The starting design is a 90-residue minibinder that lays its first strand alongside a strand near the C-terminus of its target, the UPF0102 protein GPUN_2166 from Alteromonadaceae. All structures and binding effects here are computed estimates that experiments would have to confirm.

Target sequence: MQSDTKHDQGKRAGQVAESKAKHYLESQGLRFIMQNFRVPQGEIDLIFKDMQQWVFVEVKYRGSSIRGHAAEYFTASKRSKMNKAIMCFLQQRNLNIHHTSLRIDVIAIDDTKLTWLDSV

Starting binder: MLSLLFRAYKEILEEQKKNPRRRLRAIFEVKENGTSEVTLDGEMVAEIAKRMGKDPEDITEEELHEFMREYLKKKGINPELFFKSLKKNQ

Predicted structure:
Amino acid sequence: MQSDTKHDQGKRAGQVAESKAKHYLESQGLRFIMQNFRVPQGEIDLIFKDMQQWVFVEVKYRGSSIRGHAAEYFTASKRSKMNKAIMCFLQQRNLNIHHTSLRIDVIAIDDTKLTWLDSV
Amino acid sequence: MLSLLFRAYKEILEEQKKNPRRRLRAIFEVKENGTSEVTLDGEMVAEIAKRMGKDPEDITEEELHEFMREYLKKKGINPELFFKSLKKNQ
Repeated sequence: MQSDTKHDQGKRAGQVAESKAKHYLESQGLRFIMQNFRVPQGEIDLIFKDMQQWVFVEVKYRGSSIRGHAAEYFTASKRSKMNKAIMCFLQQRNLNIHHTSLRIDVIAIDDTKLTWLDSV
Repeated sequence: MLSLLFRAYKEILEEQKKNPRRRLRAIFEVKENGTSEVTLDGEMVAEIAKRMGKDPEDITEEELHEFMREYLKKKGINPELFFKSLKKNQ
């Protein structure tokens, strides 16, 4: 009898957080492209276009946490894996990274606050 | 224990010092008053400091809250509902 563990609640909260981030960024004028892009090398939570710029988004849910700076959610290890996934995404679309405008954003979500750190 | 609002204020100041080109925005929702959003960002931090005639780092929690009460009233948002929603996380 382990179907309603803290792990399952965290998974559902993470899915809610992703949806909230998506709708918020759309409300800010970004055009949604894709979510949950996954390759063996890494993954990207949300992908948008901001005019001509590709925006790759990491979403983190902290629940009712009052600790941790938003930048702490985007570690060097996560950045490395995300960069690999971005390279795969661009390659699938025949885009050259050196001639493609892109950025990585972080969205951290608490119960009453959404924090948006752009161009990390 | 600092309020959620004041912690966001300090977080914005810290990020601006570390990386001035990067913008950090804290967005607060007021669910009990319908769907209202209040954004605290670097522009608001500068406005608060200007209004108080102080460096942003010297702004107290009480001064931030006083500014926010007036700001919310002008926006038609009930300040007590806003602050009540923030206290749920403390």

Binder R23, R25, I27 and E29 form backbone hydrogen bonds with target D118, W116, L114 and T112, respectively. The binder's first helix, the loop after it, its second strand and its last helix add contacts around this pairing. Each candidate is made from the best design so far, the parent, and compared with it.

## Candidate 1

L4→F + E14→I alters the first helix, where L4 rests against target K113 and E14 grazes target H69. The result is a predicted loss. No reliable bound structure emerges, so contacts cannot explain it.

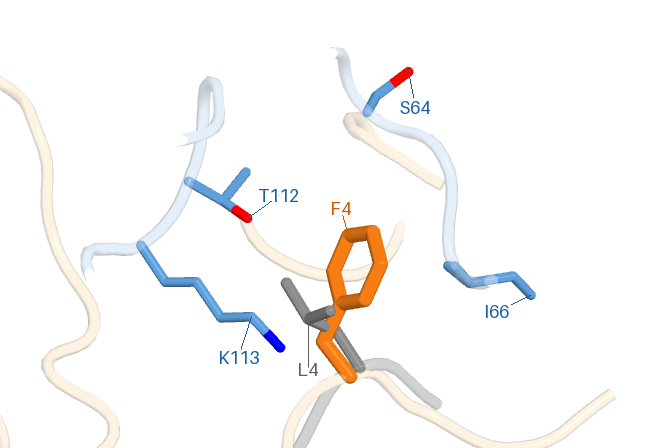
L4→F near target I66, T112 and K113, with the old side chain gray, the new one orange and target residues blue. Dashes in these pictures mark polar contacts in a single prediction; a bond that most other predictions lack is treated as absent in the text.

## Candidate 2

R7→N + L24→F replaces an arginine that hydrogen-bonds to the backbone of target I66 and a leucine that touches target T115. This candidate ranks lower. F24 reaches target T115 and L117, but N7 has no steady partner, probably because asparagine is too short. The binder's first helix also gains a bond from E14 to target H69 while losing its L4 and E15 contacts with target K113 and H69.

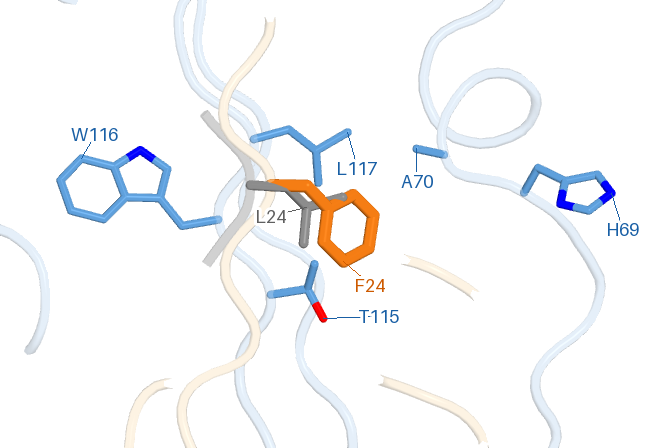
L24→F beside target T115, W116 and L117.

## Candidate 3

E11→N + R22→S removes two charges. Helix residue E11 touches target H69, while loop residue R22 lies against target L117 and V120, near the like charge of target R79. A large predicted loss follows, with no dependable pose. Losing arginine's long packing surface may outweigh any relief from repulsion, though E11→N could also be responsible.

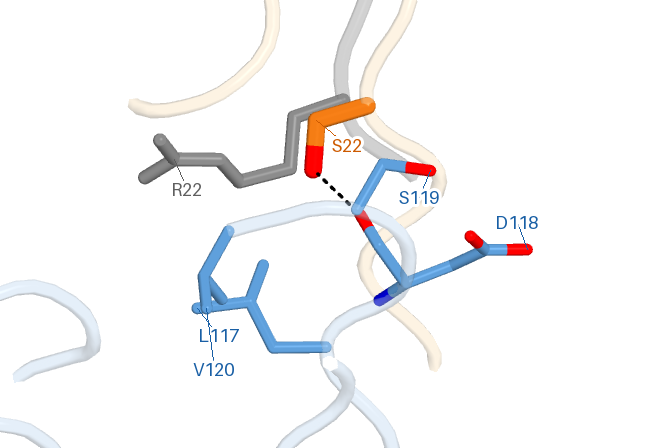
R22→S near target L117 through V120.

## Candidate 4

E37→L + N89→L changes a second-strand glutamate that touches target Y24 and a last-helix asparagine that hydrogen-bonds to target T112. The pair is predicted to be neutral, and the parent stays. L37 still meets target Y24, L89 contacts target D111 and T112, and binder R22 gains a bond to the backbone of target V120. These contacts may offset the lost hydrogen bond.

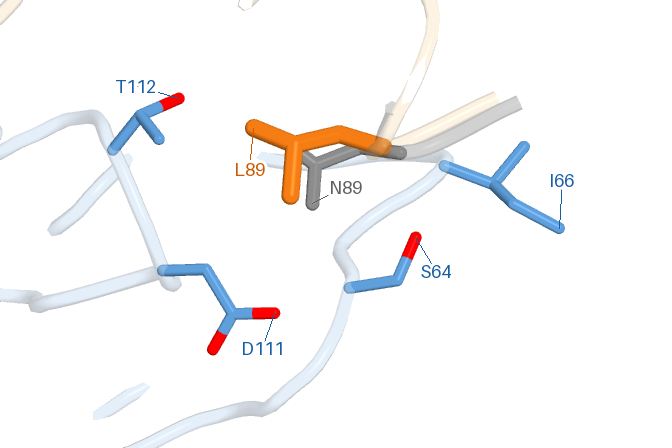
N89→L beside target D111 and T112.

## Candidate 5

In L4→M + E15→R, the outgoing leucine contacts target K113, and the glutamate contacts target H69 and L117. The combination is predicted to diminish binding. Its placement is too uncertain to show whether the charge reversal or the more flexible methionine is at fault.

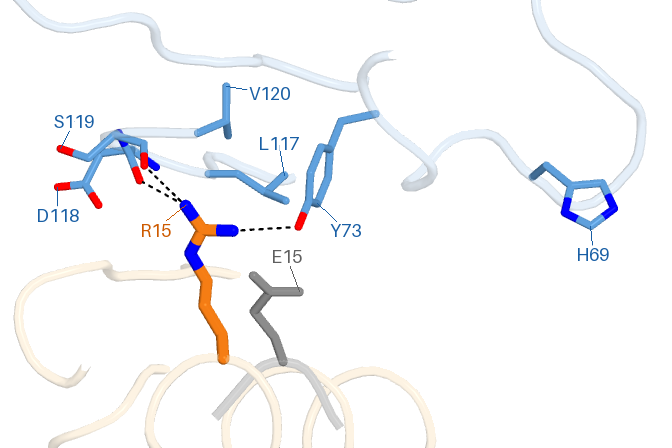
E15→R near target H69, Y73 and L117.

## Candidate 6

L4→Y + E37→F puts aromatic rings where the binder touches target K113 and Y24, respectively. It ranks about level with the parent and is not kept. Y4 spreads across target I66, D110, T112 and K113 and hydrogen-bonds to D110, while F37 stays against target Y24. Extra contacts alone evidently need not improve the prediction.

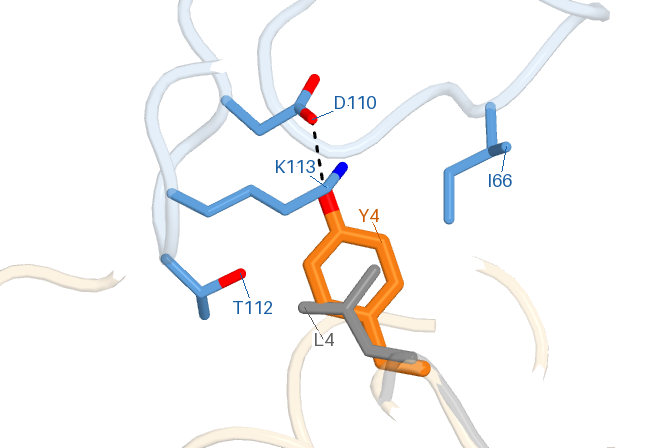
L4→Y among target I66, D110, T112 and K113.

## Candidate 7

L4→M + R22→K conservatively replaces the leucine beside target K113 and the arginine against target L117 and V120. This is expected to be a weaker binder. M4 keeps its contact, but K22 touches only target V120. Binder E15 also leaves target H69, and binder R23 loses a backbone hydrogen bond to target D118. Arginine's size and shape may matter beyond its charge.

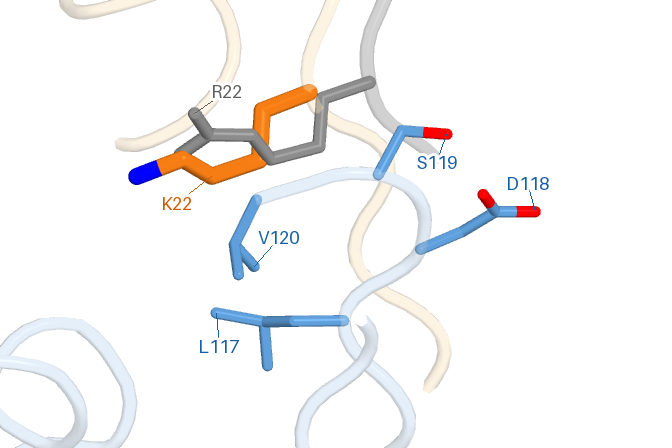
R22→K beside target L117 through V120.

## Candidate 8

R22→K + A26→P combines the same swap at target L117 and V120 with a change to the strand alanine touching target K113. It is predicted to be strongly deleterious, and no convincing complex forms. Proline lacks an amide hydrogen and restricts the backbone, so it plausibly distorts the pairing strand.

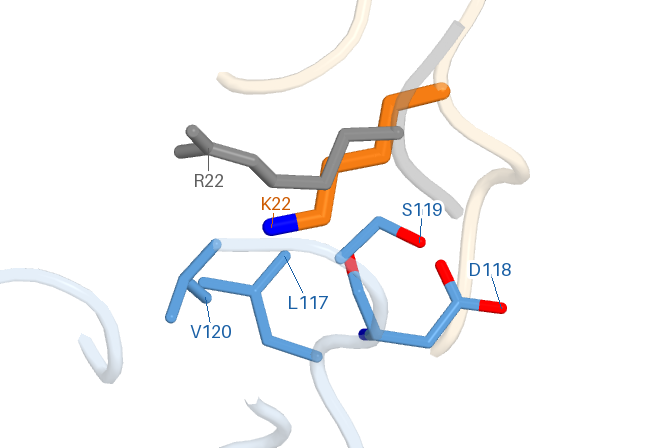
R22→K overlaid on the parent's pose, near target L117 through V120.

## Candidate 9

F28→A + E37→D shortens the side chains that meet target K113 and Y24, respectively. The candidate ranks far lower and has no trustworthy pose. Alanine cannot cover lysine's hydrocarbon stem as a ring can, and aspartate has less reach than glutamate, so either could cost packing.

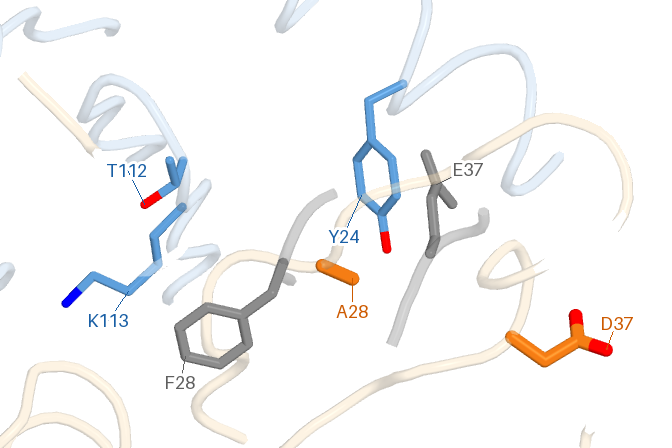
F28→A + E37→D overlaid on the parent's pose, with target Y24, T112 and K113.

## Candidate 10

L24→G + I27→N acts on the first strand. Binder L24 touches target T115, while I27 sits against target Y24 and L114. The predicted loss is large, and the binder cannot be placed reliably. Glycine may loosen the strand, and polar asparagine probably suits the hydrophobic patch poorly.

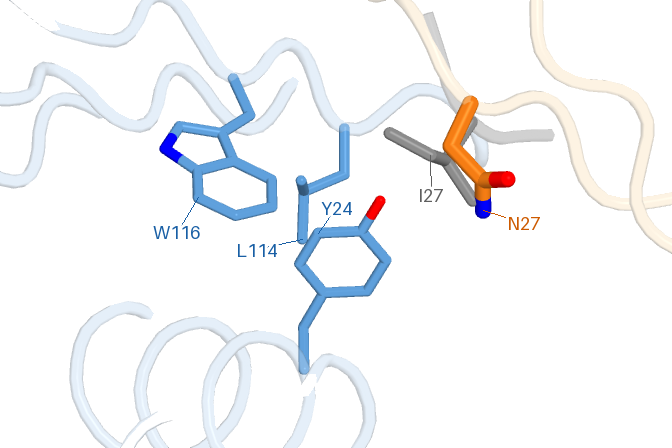
I27→N near target Y24, L114 and W116.

## Candidate 11

E37→L + S85→V replaces the glutamate against target Y24 and a last-helix serine that only brushes target T112. The pair is predicted to be beneficial and becomes the parent. L37 retains the tyrosine contact, and V85 now settles against target T112. Nonpolar side chains plausibly suit the aromatic ring and threonine's methyl group. E37→L also appeared in neutral candidate 4, which hints at a role for valine, but neither substitution is isolated.

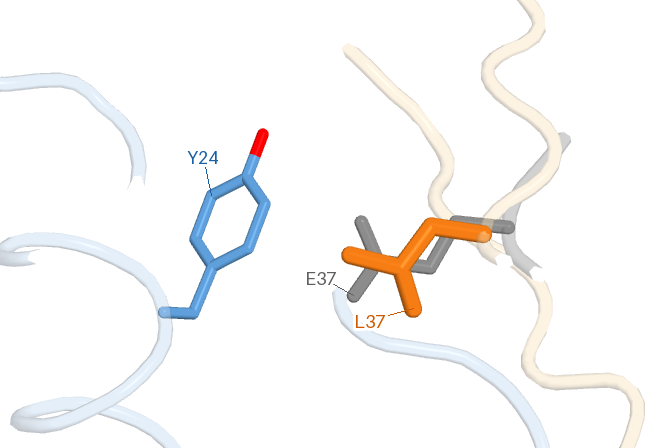
E37→L beside target Y24.

## Candidate 12

I27→L + E29→Q reshapes the side chain against target Y24 and L114 and neutralizes the glutamate salt-bridged to target K20. This is expected to be a much weaker binder. With no reliable structure, both the altered branching and the missing charge remain possible causes.

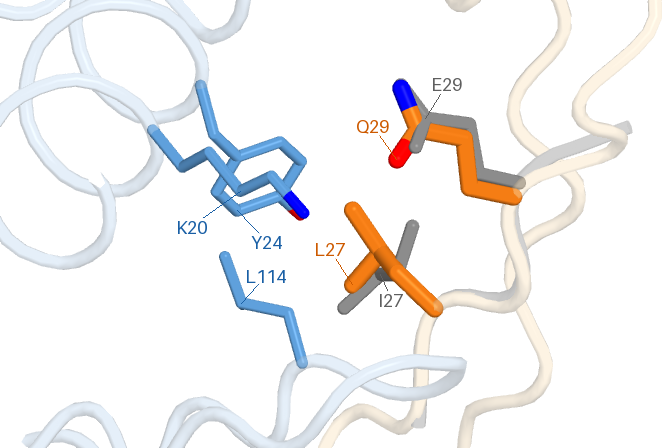
I27→L + E29→Q near target K20, Y24 and L114.

## Candidate 13

A26→H + N89→L changes an alanine that, in this parent, just skims target K113 and L114, and an asparagine resting on target T112. It is predicted to boost binding greatly and becomes the parent. H26 lies against target K113 and hydrogen-bonds to it, and L89 contacts the same lysine. Binder E29 gains packing with target T112, while binder L24 leaves target T115.

Lysine offers both polar groups and a long nonpolar stem, so histidine and leucine may be complementary partners for it. N89→L was also part of neutral candidate 4, but with a different parent and companion, so the credit stays with the pair.

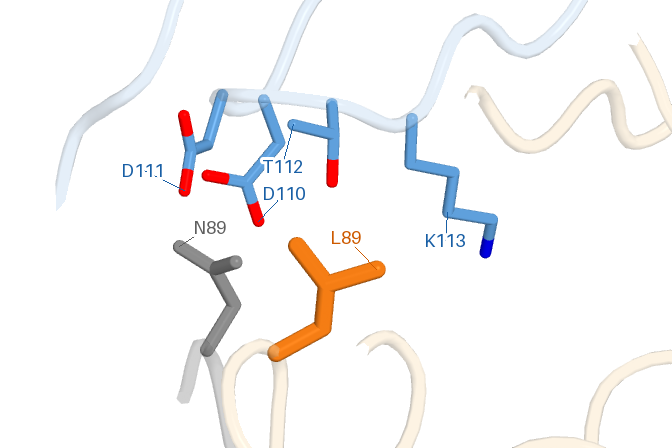
N89→L beside target D110 through K113.

## Candidate 14

N19→H + I27→V alters a loop residue with no stable target contact and trims the isoleucine against target Y24 and L114. It ranks far below the parent. The binder shifts, H19 finds no steady partner, and V27 keeps its backbone bond and packing with target L114 but loses Y24. Binder R22 loses a bond to the backbone of target S119, and binder L89 leaves target K113. Valine may be too short to span the patch.

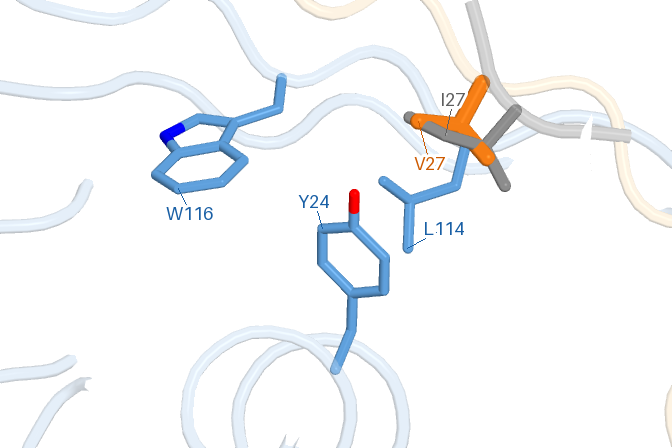
I27→V near target Y24, L114 and W116.

## Candidate 15

E15→W + I27→M replaces the glutamate touching target L117 and, again, the isoleucine on target Y24 and L114. Binding is predicted to diminish sharply, and no pose is credible. Methionine lacks isoleucine's strand-favoring β-branch, although bulky tryptophan could also disturb the fit.

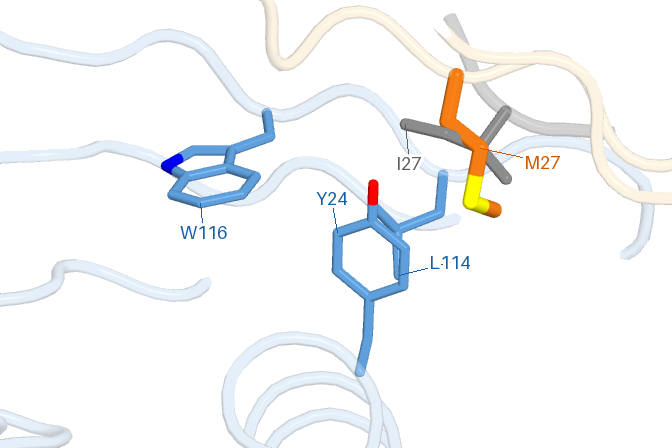
I27→M near target Y24, L114 and W116.

## Candidate 16

R22→Y + H26→N changes the arginine that spans target L117, S119 and V120, bonding to the S119 backbone, and the histidine bonded to target K113. The outcome is a large predicted loss. N26 keeps the lysine contacts and adds a bond to target T115, but Y22 touches only target V120. Binder E15 and L89 lose their packing, and binder R23 loses a hydrogen bond. The reduced loop contacts are a likely cause, though the smaller residue at binder position 26 may contribute.

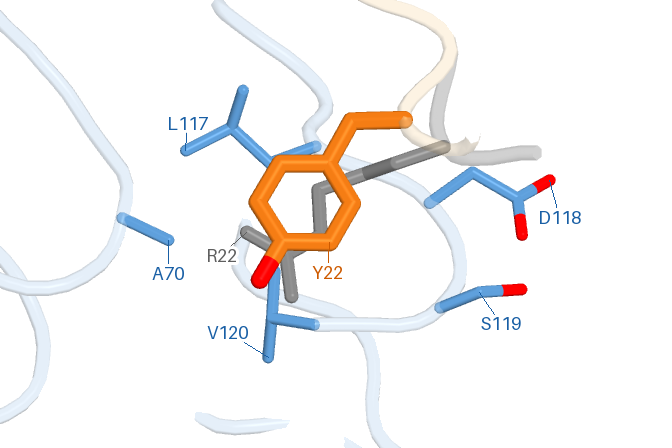
R22→Y near target A70 and L117 through V120.

## Candidate 17

R21→N + L24→F replaces a loop arginine in glancing contact with target D118 and the leucine now against target L117. It is predicted to be strongly deleterious. N21 has no steady contact, F24 touches target T115 and L117, and binder H26 gains a bond to target T115. Binder R22 moves away from target R79, but binder R25 loses its salt bridge to target D118, and binder R23 approaches the like-charged target R103. These last two changes may outweigh the added contacts.

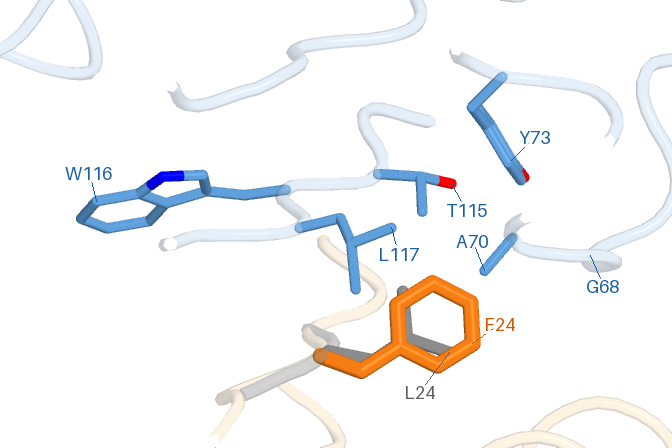
L24→F near target Y73, T115, W116 and L117.

## The final design

Candidate 13 is the best overall. It carries A26→H + E37→L + S85→V + N89→L and ranks far higher than the start.

Final binder: MLSLLFRAYKEILEEQKKNPRRRLRHIFEVKENGTSLVTLDGEMVAEIAKRMGKDPEDITEEELHEFMREYLKKKGINPELFFKVLKKLQ

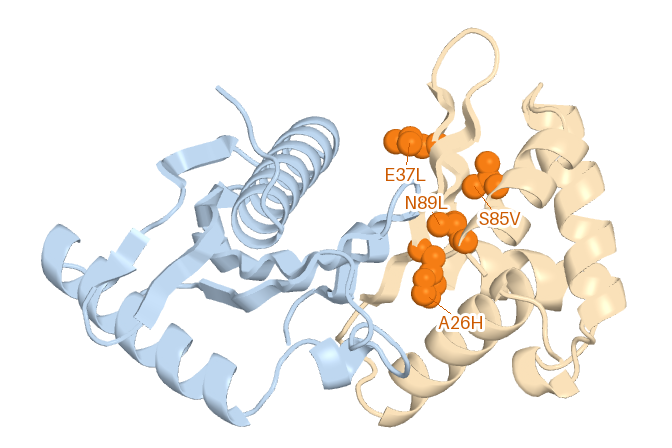
The final complex, with the target pale blue, the binder pale orange and the substituted side chains as orange spheres.

The predictions favor an intact binder strand, from R23 to E29, paired with target T112 through D118. Along it, they favor isoleucine at position 27 to span target Y24 and L114, with binder R25 and E29 supplying opposite charges for target D118 and K20. In the preceding loop, they favor arginine at 22 against the target's C-terminus, despite nearby target R79.

Around target K113, the preferred binder has a hydrogen-bonding histidine at 26, phenylalanine at 28 and leucine at 89. Leucine at 37 and valine at 85 are favored together, though valine's contact with target T112 is not among those in the final model.

Because substitutions came in pairs, these single-position preferences are inferences. With that caution, the predictions argue against proline or glycine in the pairing strand, phenylalanine at binder position 24, and even conservative replacements of binder R22 or I27.